User: The target is the primase C-terminal 1 domain-containing protein from Staphylococcus: MGFKTITLENDVDIRFQIYKTVKANSYMREEKSTWNKFINAMQTPKVNPTNKYGRYLALFGRMGDNQRKDANVIDRYVLAIDIDDLTGVDDFIGRIKERANKYAYLIHSTYSSKPDKQRFRVLIPLDEPIDAKYYGYAVRIIVESFEVMCDEASYRVSQPVALPTVQSNESQYIFDYNDATILPKSELIRKIEQRKEKCKPISKSFSSKRDSEYWRNIAHGVATGSRNNALTSILGHLFNKGVNDHLIYGLAYNYGKMCEPPISDKEINATFQSIFNKHYKL
The starting design is a 93-residue minibinder: MEEFFEFIRELLKKYGFSDEEIEEVVEQFKKLIEGEIEEAINALDKFLGSPKGLIIELLAIEVLLEYFKDDLEEAEERLAEIVKIMNEKLERR

This is the structural model for those sequences.
Amino acid sequence: MGFKTITLENDVDIRFQIYKTVKANSYMREEKSTWNKFINAMQTPKVNPTNKYGRYLALFGRMGDNQRKDANVIDRYVLAIDIDDLTGVDDFIGRIKERANKYAYLIHSTYSSKPDKQRFRVLIPLDEPIDAKYYGYAVRIIVESFEVMCDEASYRVSQPVALPTVQSNESQYIFDYNDATILPKSELIRKIEQRKEKCKPISKSFSSKRDSEYWRNIAHGVATGSRNNALTSILGHLFNKGVNDHLIYGLAYNYGKMCEPPISDKEINATFQSIFNKHYKL
Amino acid sequence: MEEFFEFIRELLKKYGFSDEEIEEVVEQFKKLIEGEIEEAINALDKFLGSPKGLIIELLAIEVLLEYFKDDLEEAEERLAEIVKIMNEKLERR
Repeated sequence: MGFKTITLENDVDIRFQIYKTVKANSYMREEKSTWNKFINAMQTPKVNPTNKYGRYLALFGRMGDNQRKDANVIDRYVLAIDIDDLTGVDDFIGRIKERANKYAYLIHSTYSSKPDKQRFRVLIPLDEPIDAKYYGYAVRIIVESFEVMCDEASYRVSQPVALPTVQSNESQYIFDYNDATILPKSELIRKIEQRKEKCKPISKSFSSKRDSEYWRNIAHGVATGSRNNALTSILGHLFNKGVNDHLIYGLAYNYGKMCEPPISDKEINATFQSIFNKHYKL
Repeated sequence: MEEFFEFIRELLKKYGFSDEEIEEVVEQFKKLIEGEIEEAINALDKFLGSPKGLIIELLAIEVLLEYFKDDLEEAEERLAEIVKIMNEKLERR
């Protein structure tokens, strides 16, 4: 069965690193490509009966150093969202088409997807790469618009995703795309900044302006396992209040260790340093 | 401050706290304001390790920052004690 060459009207340059395994901290190579070329490559999944060595992974961004951690991610070219719990969702692909038909995307089934328990990856290219500091917020905005839960790792800016792979030639592989406007990063940043403005405390009087949107974002992160994005929000809030830097770290550390599972010291430190540098414009 | 506690109660209710739990939590937030930090934290141990516990932690910080908005040092003193006590509890787990 041959796949037809896809020619998109809406295309964009993308960049990504290829990692050999899920455990790899150093990429094998960096690729400069286009969204159109990438979609064509994703039509044909590799067959891999085992999960050990045959699933190359991509991270759609630029790395400042060849060691995969949040602090080394400069920006992201593509939002990558893993949907592995479709409880209460009858037609996921139909929902995405209804809610995101305005924008370019790719949906494909993932390695562990089965006809009776489907799992998907949604990839959404951006017209320009989005700074790493916005990535988790951008993913949250998209996930909320789909009214689904995503795998917590999807919020992590240094999280790579496996290239399409199936367990056998008999495995179902679902591949669906939309050729439409490339999502402007400016739209995402505008929505993120709107949330930040609504969440800022009013120093003159208390009101409901610390309202459901700010706390919904934090509580949603807690409930959906997006603990790193919640940590980022807490840090930003504390810095904006002028709390002592050492105390902010202590509070963030406590939060991270209260999580289930606990956030690693490495990730807490990287997140703290990122927000600290942003606050002081370093 | 009463409007702020009503907002806190509404948030707690939204996130599945019972009316009894809400009043327990608000009572301990008032103890944090009064400086009875360890007593308040210990009374809330039953929530530790759950999503409710994370929400309580965030709201406790906000309560102190709001109450002491004109005296940040007072808020920081209490927050520092919270950090110390919570570090000790988390190390024992």
Where do they meet?

Expert: Binder helices 1, 4 and 5 cover a mostly helical target surface, with hydrophobic residues such as Trp215, Val222, Leu251 and Met258 among charged and polar ones. Residues numbered above 93 are always the target's. All structures and binding effects here are computed, not measured, and may be mistaken.

User: Does swapping Lys14 to Val, Glu66 to Thr, Val83 to His and Met86 to Tyr hurt binding?

Expert: Yes, predicted binding falls sharply. In the starting design, our reference, Lys14 sits near the target's like-charged Arg216, Glu66 rests on Phe206, Val83 on Gly250 and Leu251, and Met86 on Met258. The variant has no reliable pose. Bulky rings may crowd helix 5's contact face, but no single swap can be blamed.

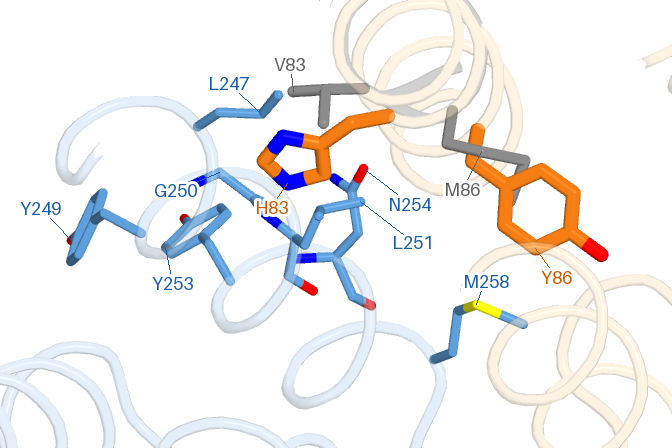
Val83 to His and Met86 to Tyr near target Gly250, Leu251 and Met258, overlaid on the earlier pose, with old side chains gray, new ones orange and target residues blue. Here and below, any dashes link polar atoms that lie close in one sampled model; a bond that most other predictions lack is treated as absent in the text.

User: Which way does affinity move with Glu76 to Val?

Expert: Downward, in the prediction. Glu76, on helix 5, hydrogen-bonds to the backbone of target Asn244 and lies against Leu247. Valine's side chain cannot make that bond, which may be why no convincing pose emerges.

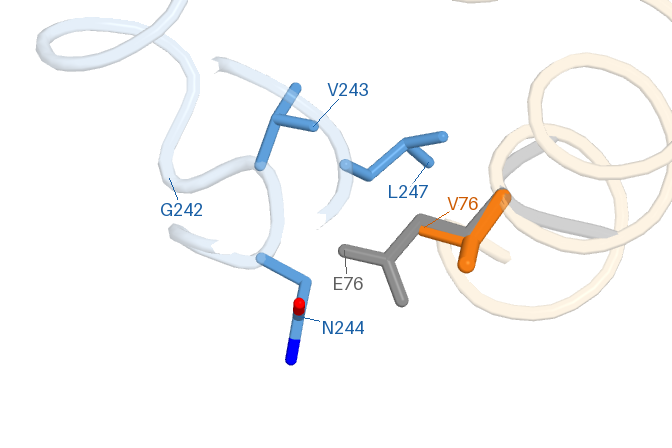
Glu76 to Val on the earlier pose, near target Asn244 and Leu247.

User: Is combining Ile61 to Tyr, Leu72 to Tyr, Leu79 to Trp and Asn87 to Met worth pursuing?

Expert: No, it is predicted to bind far worse. Ile61 and Leu79 share the target's Leu251, Leu72 grazes Lys241 through Val243, and Asn87 hydrogen-bonds to Asn254. The variant's placement is uncertain; oversized aromatics or the missing bond could be responsible.

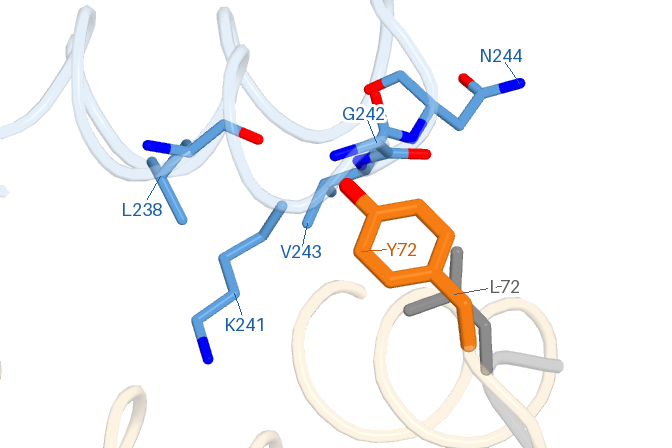
Leu72 to Tyr on the earlier pose, near target Lys241, Gly242 and Val243.

User: Should I expect Ile82 to Phe to leave binding intact, or change it?

Expert: Expect a change for the worse. Ile82, on helix 5, only brushes target Asn254, and the ring merely brushes Leu251 as well. The binder shifts, and although Glu62 gains a salt bridge to target Lys241, the extra bulk may disturb the fit.

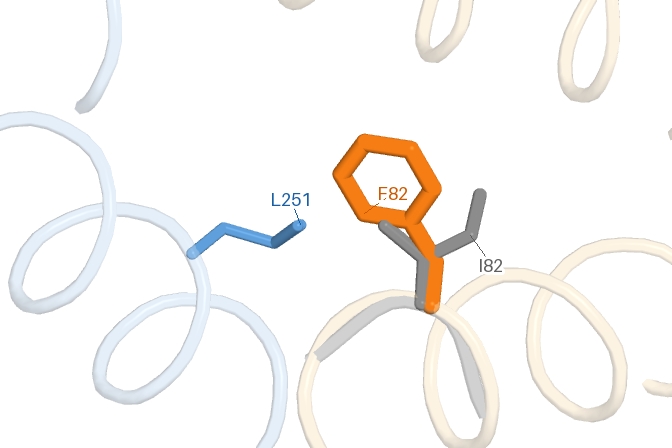
Ile82 to Phe near target Leu251, with the old binder overlaid on the new pose.

User: Does Pro51 to Asp hurt binding?

Expert: No, it is predicted to help. Pro51, on helix 4, hardly reaches target Val222. Aspartate settles against it, as does the binder's Ile55, though Leu65 leaves target Lys241. Closer seating may explain the gain, and an acid plausibly suits the target's nearby Arg227. This becomes the reference.

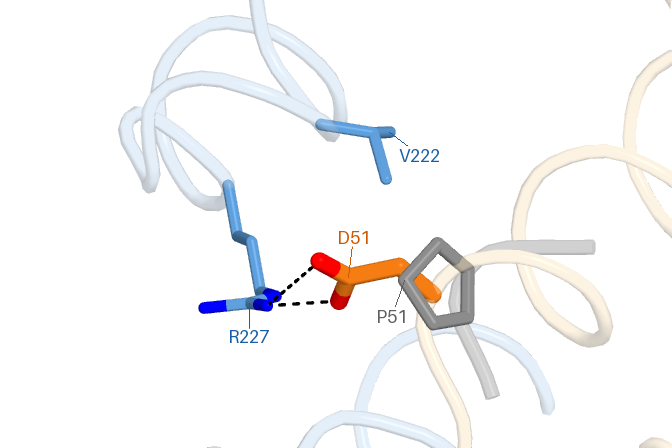
Pro51 to Asp beside target Val222 and Arg227.

User: Where does Leu11 to Lys take affinity?

Expert: Predicted affinity drops. Leu11, on helix 1, leans on target Trp215, whereas lysine finds no lasting partner, and the binder's Phe4 loses target Phe206. A positive charge probably suits this aromatic patch beside Arg216 poorly.

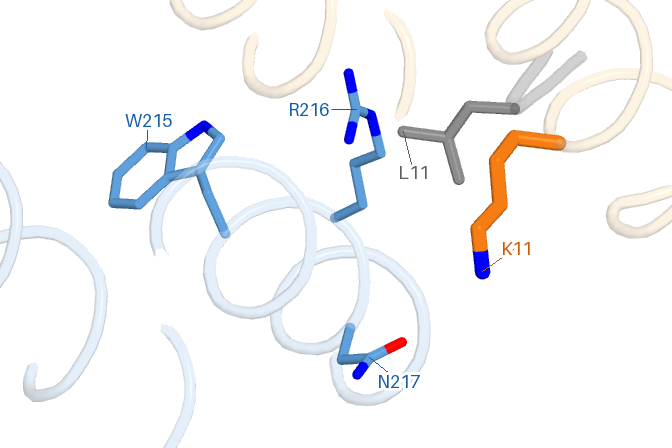
Leu11 to Lys near target Trp215 and Arg216.

User: Is Phe4 to Pro worth pursuing?

Expert: Not for binding, which is predicted to stay about the same. Both side chains touch target Phe206, so a large ring seems unnecessary this early in helix 1. The reference keeps Phe4.

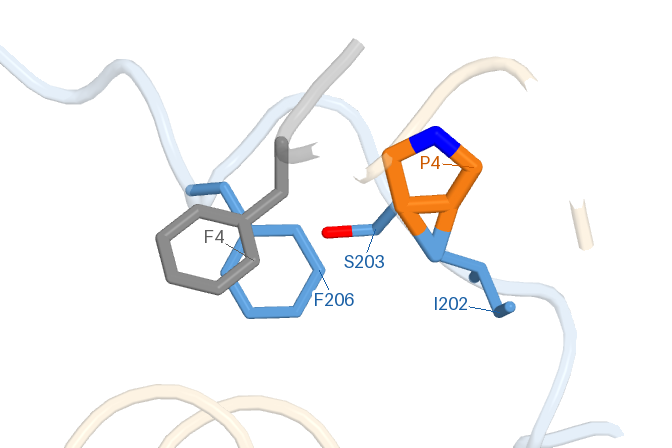
Phe4 to Pro near target Phe206, with the old binder overlaid on the new pose.

User: Will Leu65 to Gln leave binding intact?

Expert: No, predicted binding is much weaker. Leu65, on helix 4, nestles against target Val243, while the glutamine variant has no dependable pose. A polar amide is likely a poor match for that hydrophobic spot.

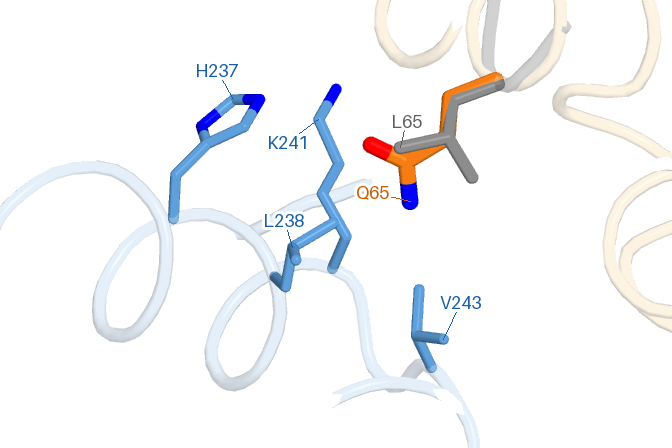
Leu65 to Gln on the earlier pose, near target Leu238 and Val243.

User: Does Glu76 to Asp hurt binding?

Expert: Yes, severely, according to the prediction. Aspartate keeps the charge and the contact with target Leu247 but loses the hydrogen bond to Asn244's backbone. One carbon shorter, it presumably cannot reach.

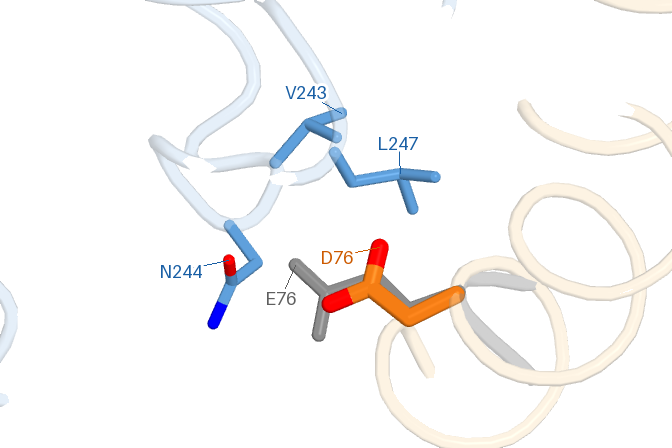
Glu76 to Asp near target Asn244 and Leu247, with the old binder overlaid on the new pose.

User: Which direction does affinity take with Glu76 to Phe?

Expert: Steeply downward, as modelled, with no trustworthy pose. A ring could in principle cover target Leu247, but cannot replace the bond to Asn244. Together with valine and aspartate, this suggests the position needs both glutamate's reach and its hydrogen-bonding tip.

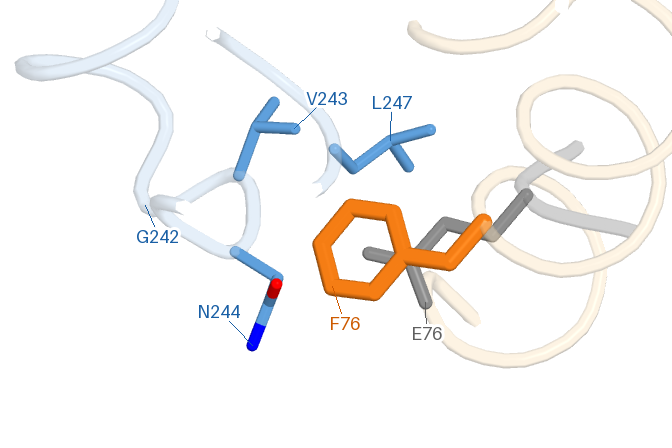
Glu76 to Phe near target Val243, Asn244 and Leu247.

User: Is a variant with Asp51 to Asn, Leu59 to Ile, Glu62 to Ser and Arg93 to Lys worth pursuing?

Expert: No, its predicted binding is weaker. Position 51 trades contact with target Val222 for a hydrogen bond to Arg227. Positions 59 and 62 still touch Trp215, but serine gives up the bond to His237, while shedding a like charge near Asp211. Lys93 loses arginine's salt bridge to Glu260 and bond to Lys257's backbone. Those losses may outweigh the gains, though the swaps cannot be separated.

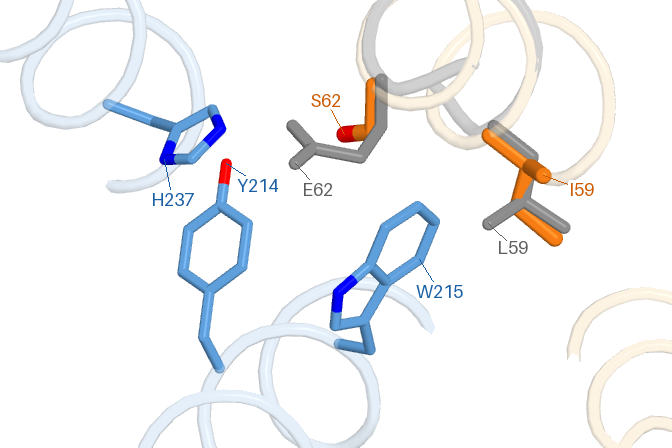
Glu62 to Ser and Leu59 to Ile near target Trp215 and His237, with the old binder overlaid on the new pose.

User: Should Val63 to Ala leave binding intact, or change it?

Expert: Change it, for the better, the prediction says. Neither side chain on helix 4 holds a target contact, so the effect looks indirect. The binder's Glu3 gains hydrogen bonds to target Ser208, while Leu58 leaves Ile218. Perhaps the smaller residue lets the helices resettle. This is the new reference.

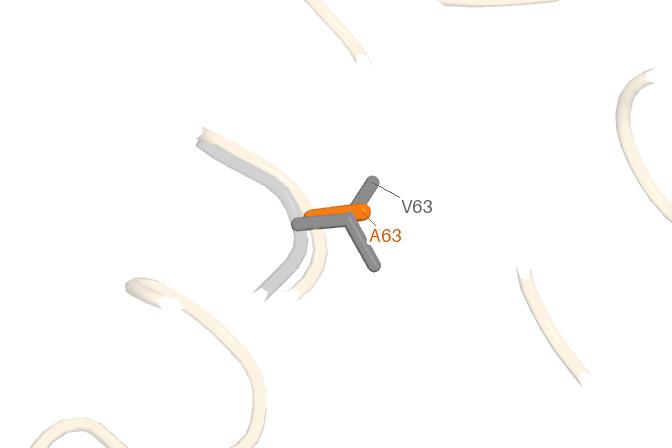
Val63 to Ala, with no target residue close enough to draw.

User: Does Phe7 to Glu hurt binding?

Expert: Yes, it is predicted to. From helix 1, Phe7 spans the target's Phe206, Ser212, Trp215 and Arg216. Glutamate retains only Phe206, and Glu3's bonds to Ser208 disappear. This broad patch seems to favor a ring over a charge.

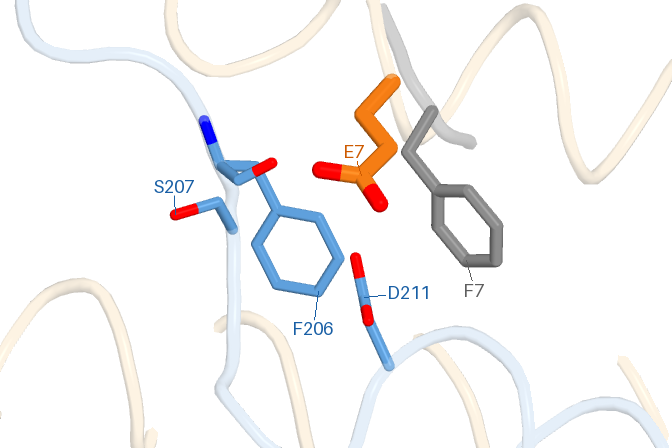
Phe7 to Glu near target Phe206 and Asp211, with the old binder overlaid on the new pose.

User: How does affinity move with Leu59 to Phe?

Expert: Computed affinity goes down. Either side chain lies against target Trp215 from helix 4, so the ring adds no partner. Leu58 regains target Ile218, but Glu3 loses Ser208. These contacts do not clearly explain the decline.

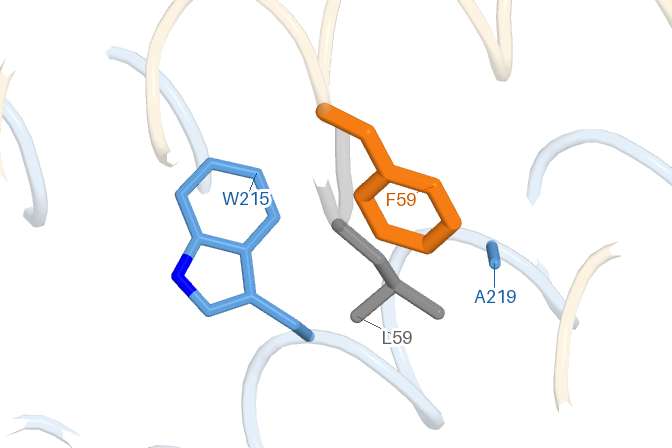
Leu59 to Phe beside target Trp215 and Ala219.

User: Is Lys14 to Glu with Glu57 to Phe, Leu59 to Phe and Glu62 to Leu worth pursuing?

Expert: Yes, it is predicted to bind better, and it becomes the reference. Lys14 has no stable contact, whereas Glu14 forms a salt bridge with target Arg216. Glu57 touches only Met258; Phe57 adds Leu251, Asn254 and Tyr255. Phe59 now reaches Ala219 as well as Trp215. Leu62 gives up the hydrogen bond to His237 but fits among Tyr214, Trp215, Ile234 and His237.

The binder's Phe4, Ile8 and Leu11 also close on Trp215, while Glu3 loses Ser208. Wider hydrophobic burial and charge pairing probably help, but the credit belongs to the group, especially as Phe59 alone fares worse.

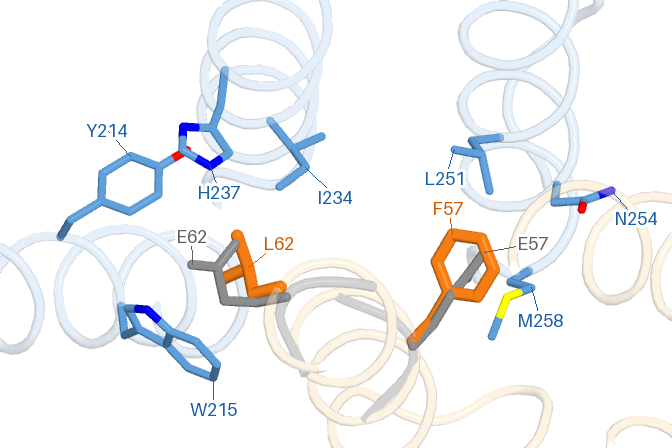
Glu62 to Leu and Glu57 to Phe near target Trp215, Ile234, Leu251 and Met258, with the old binder overlaid on the new pose.

User: Which design is best overall?

Expert: The one from that step, which also carries Asp51 and Ala63. Its modelled interface is confident, and its predicted binding far exceeds the starting design's: MEEFFEFIRELLKEYGFSDEEIEEVVEQFKKLIEGEIEEAINALDKFLGSDKGLIIFLFAILALLEYFKDDLEEAEERLAEIVKIMNEKLERR

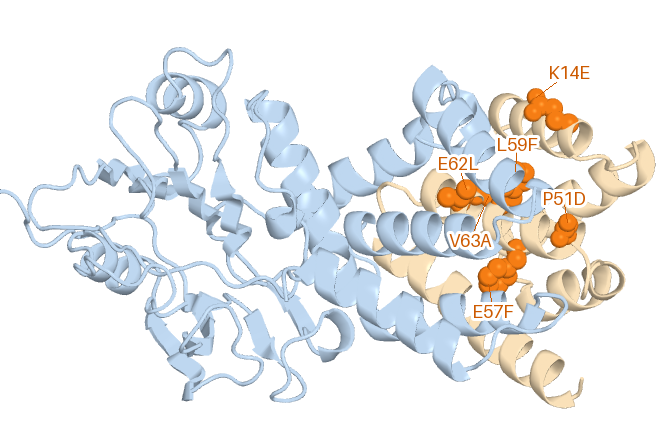
The final complex, with the target pale blue, the binder pale orange and side chains that differ from the start as orange spheres.

User: What does this target want from a binder?

Expert: The predictions favor a hydrophobic core: an aromatic at binder position 7 and leucine at 11 around target Trp215, and leucine at 65. The best design also sets Leu62 against Trp215, Leu54 and Leu58 against Tyr255, and Phe57, Ile61, Leu79 and Val83 around Leu251, though none is tested alone.

At the edges, they favor Glu76 reaching Asn244's backbone, Asp51 by Val222 and Arg227 (a salt bridge in the final model), and, as part of a group, Glu14 facing Arg216. Away from the target, position 63 does better with alanine than valine.

They argue against replacing Glu76, putting charged or polar side chains at 7, 11 or 65, and adding a ring at 82 or, by itself, at 59. Several bulky swaps at once along helix 5 also look risky.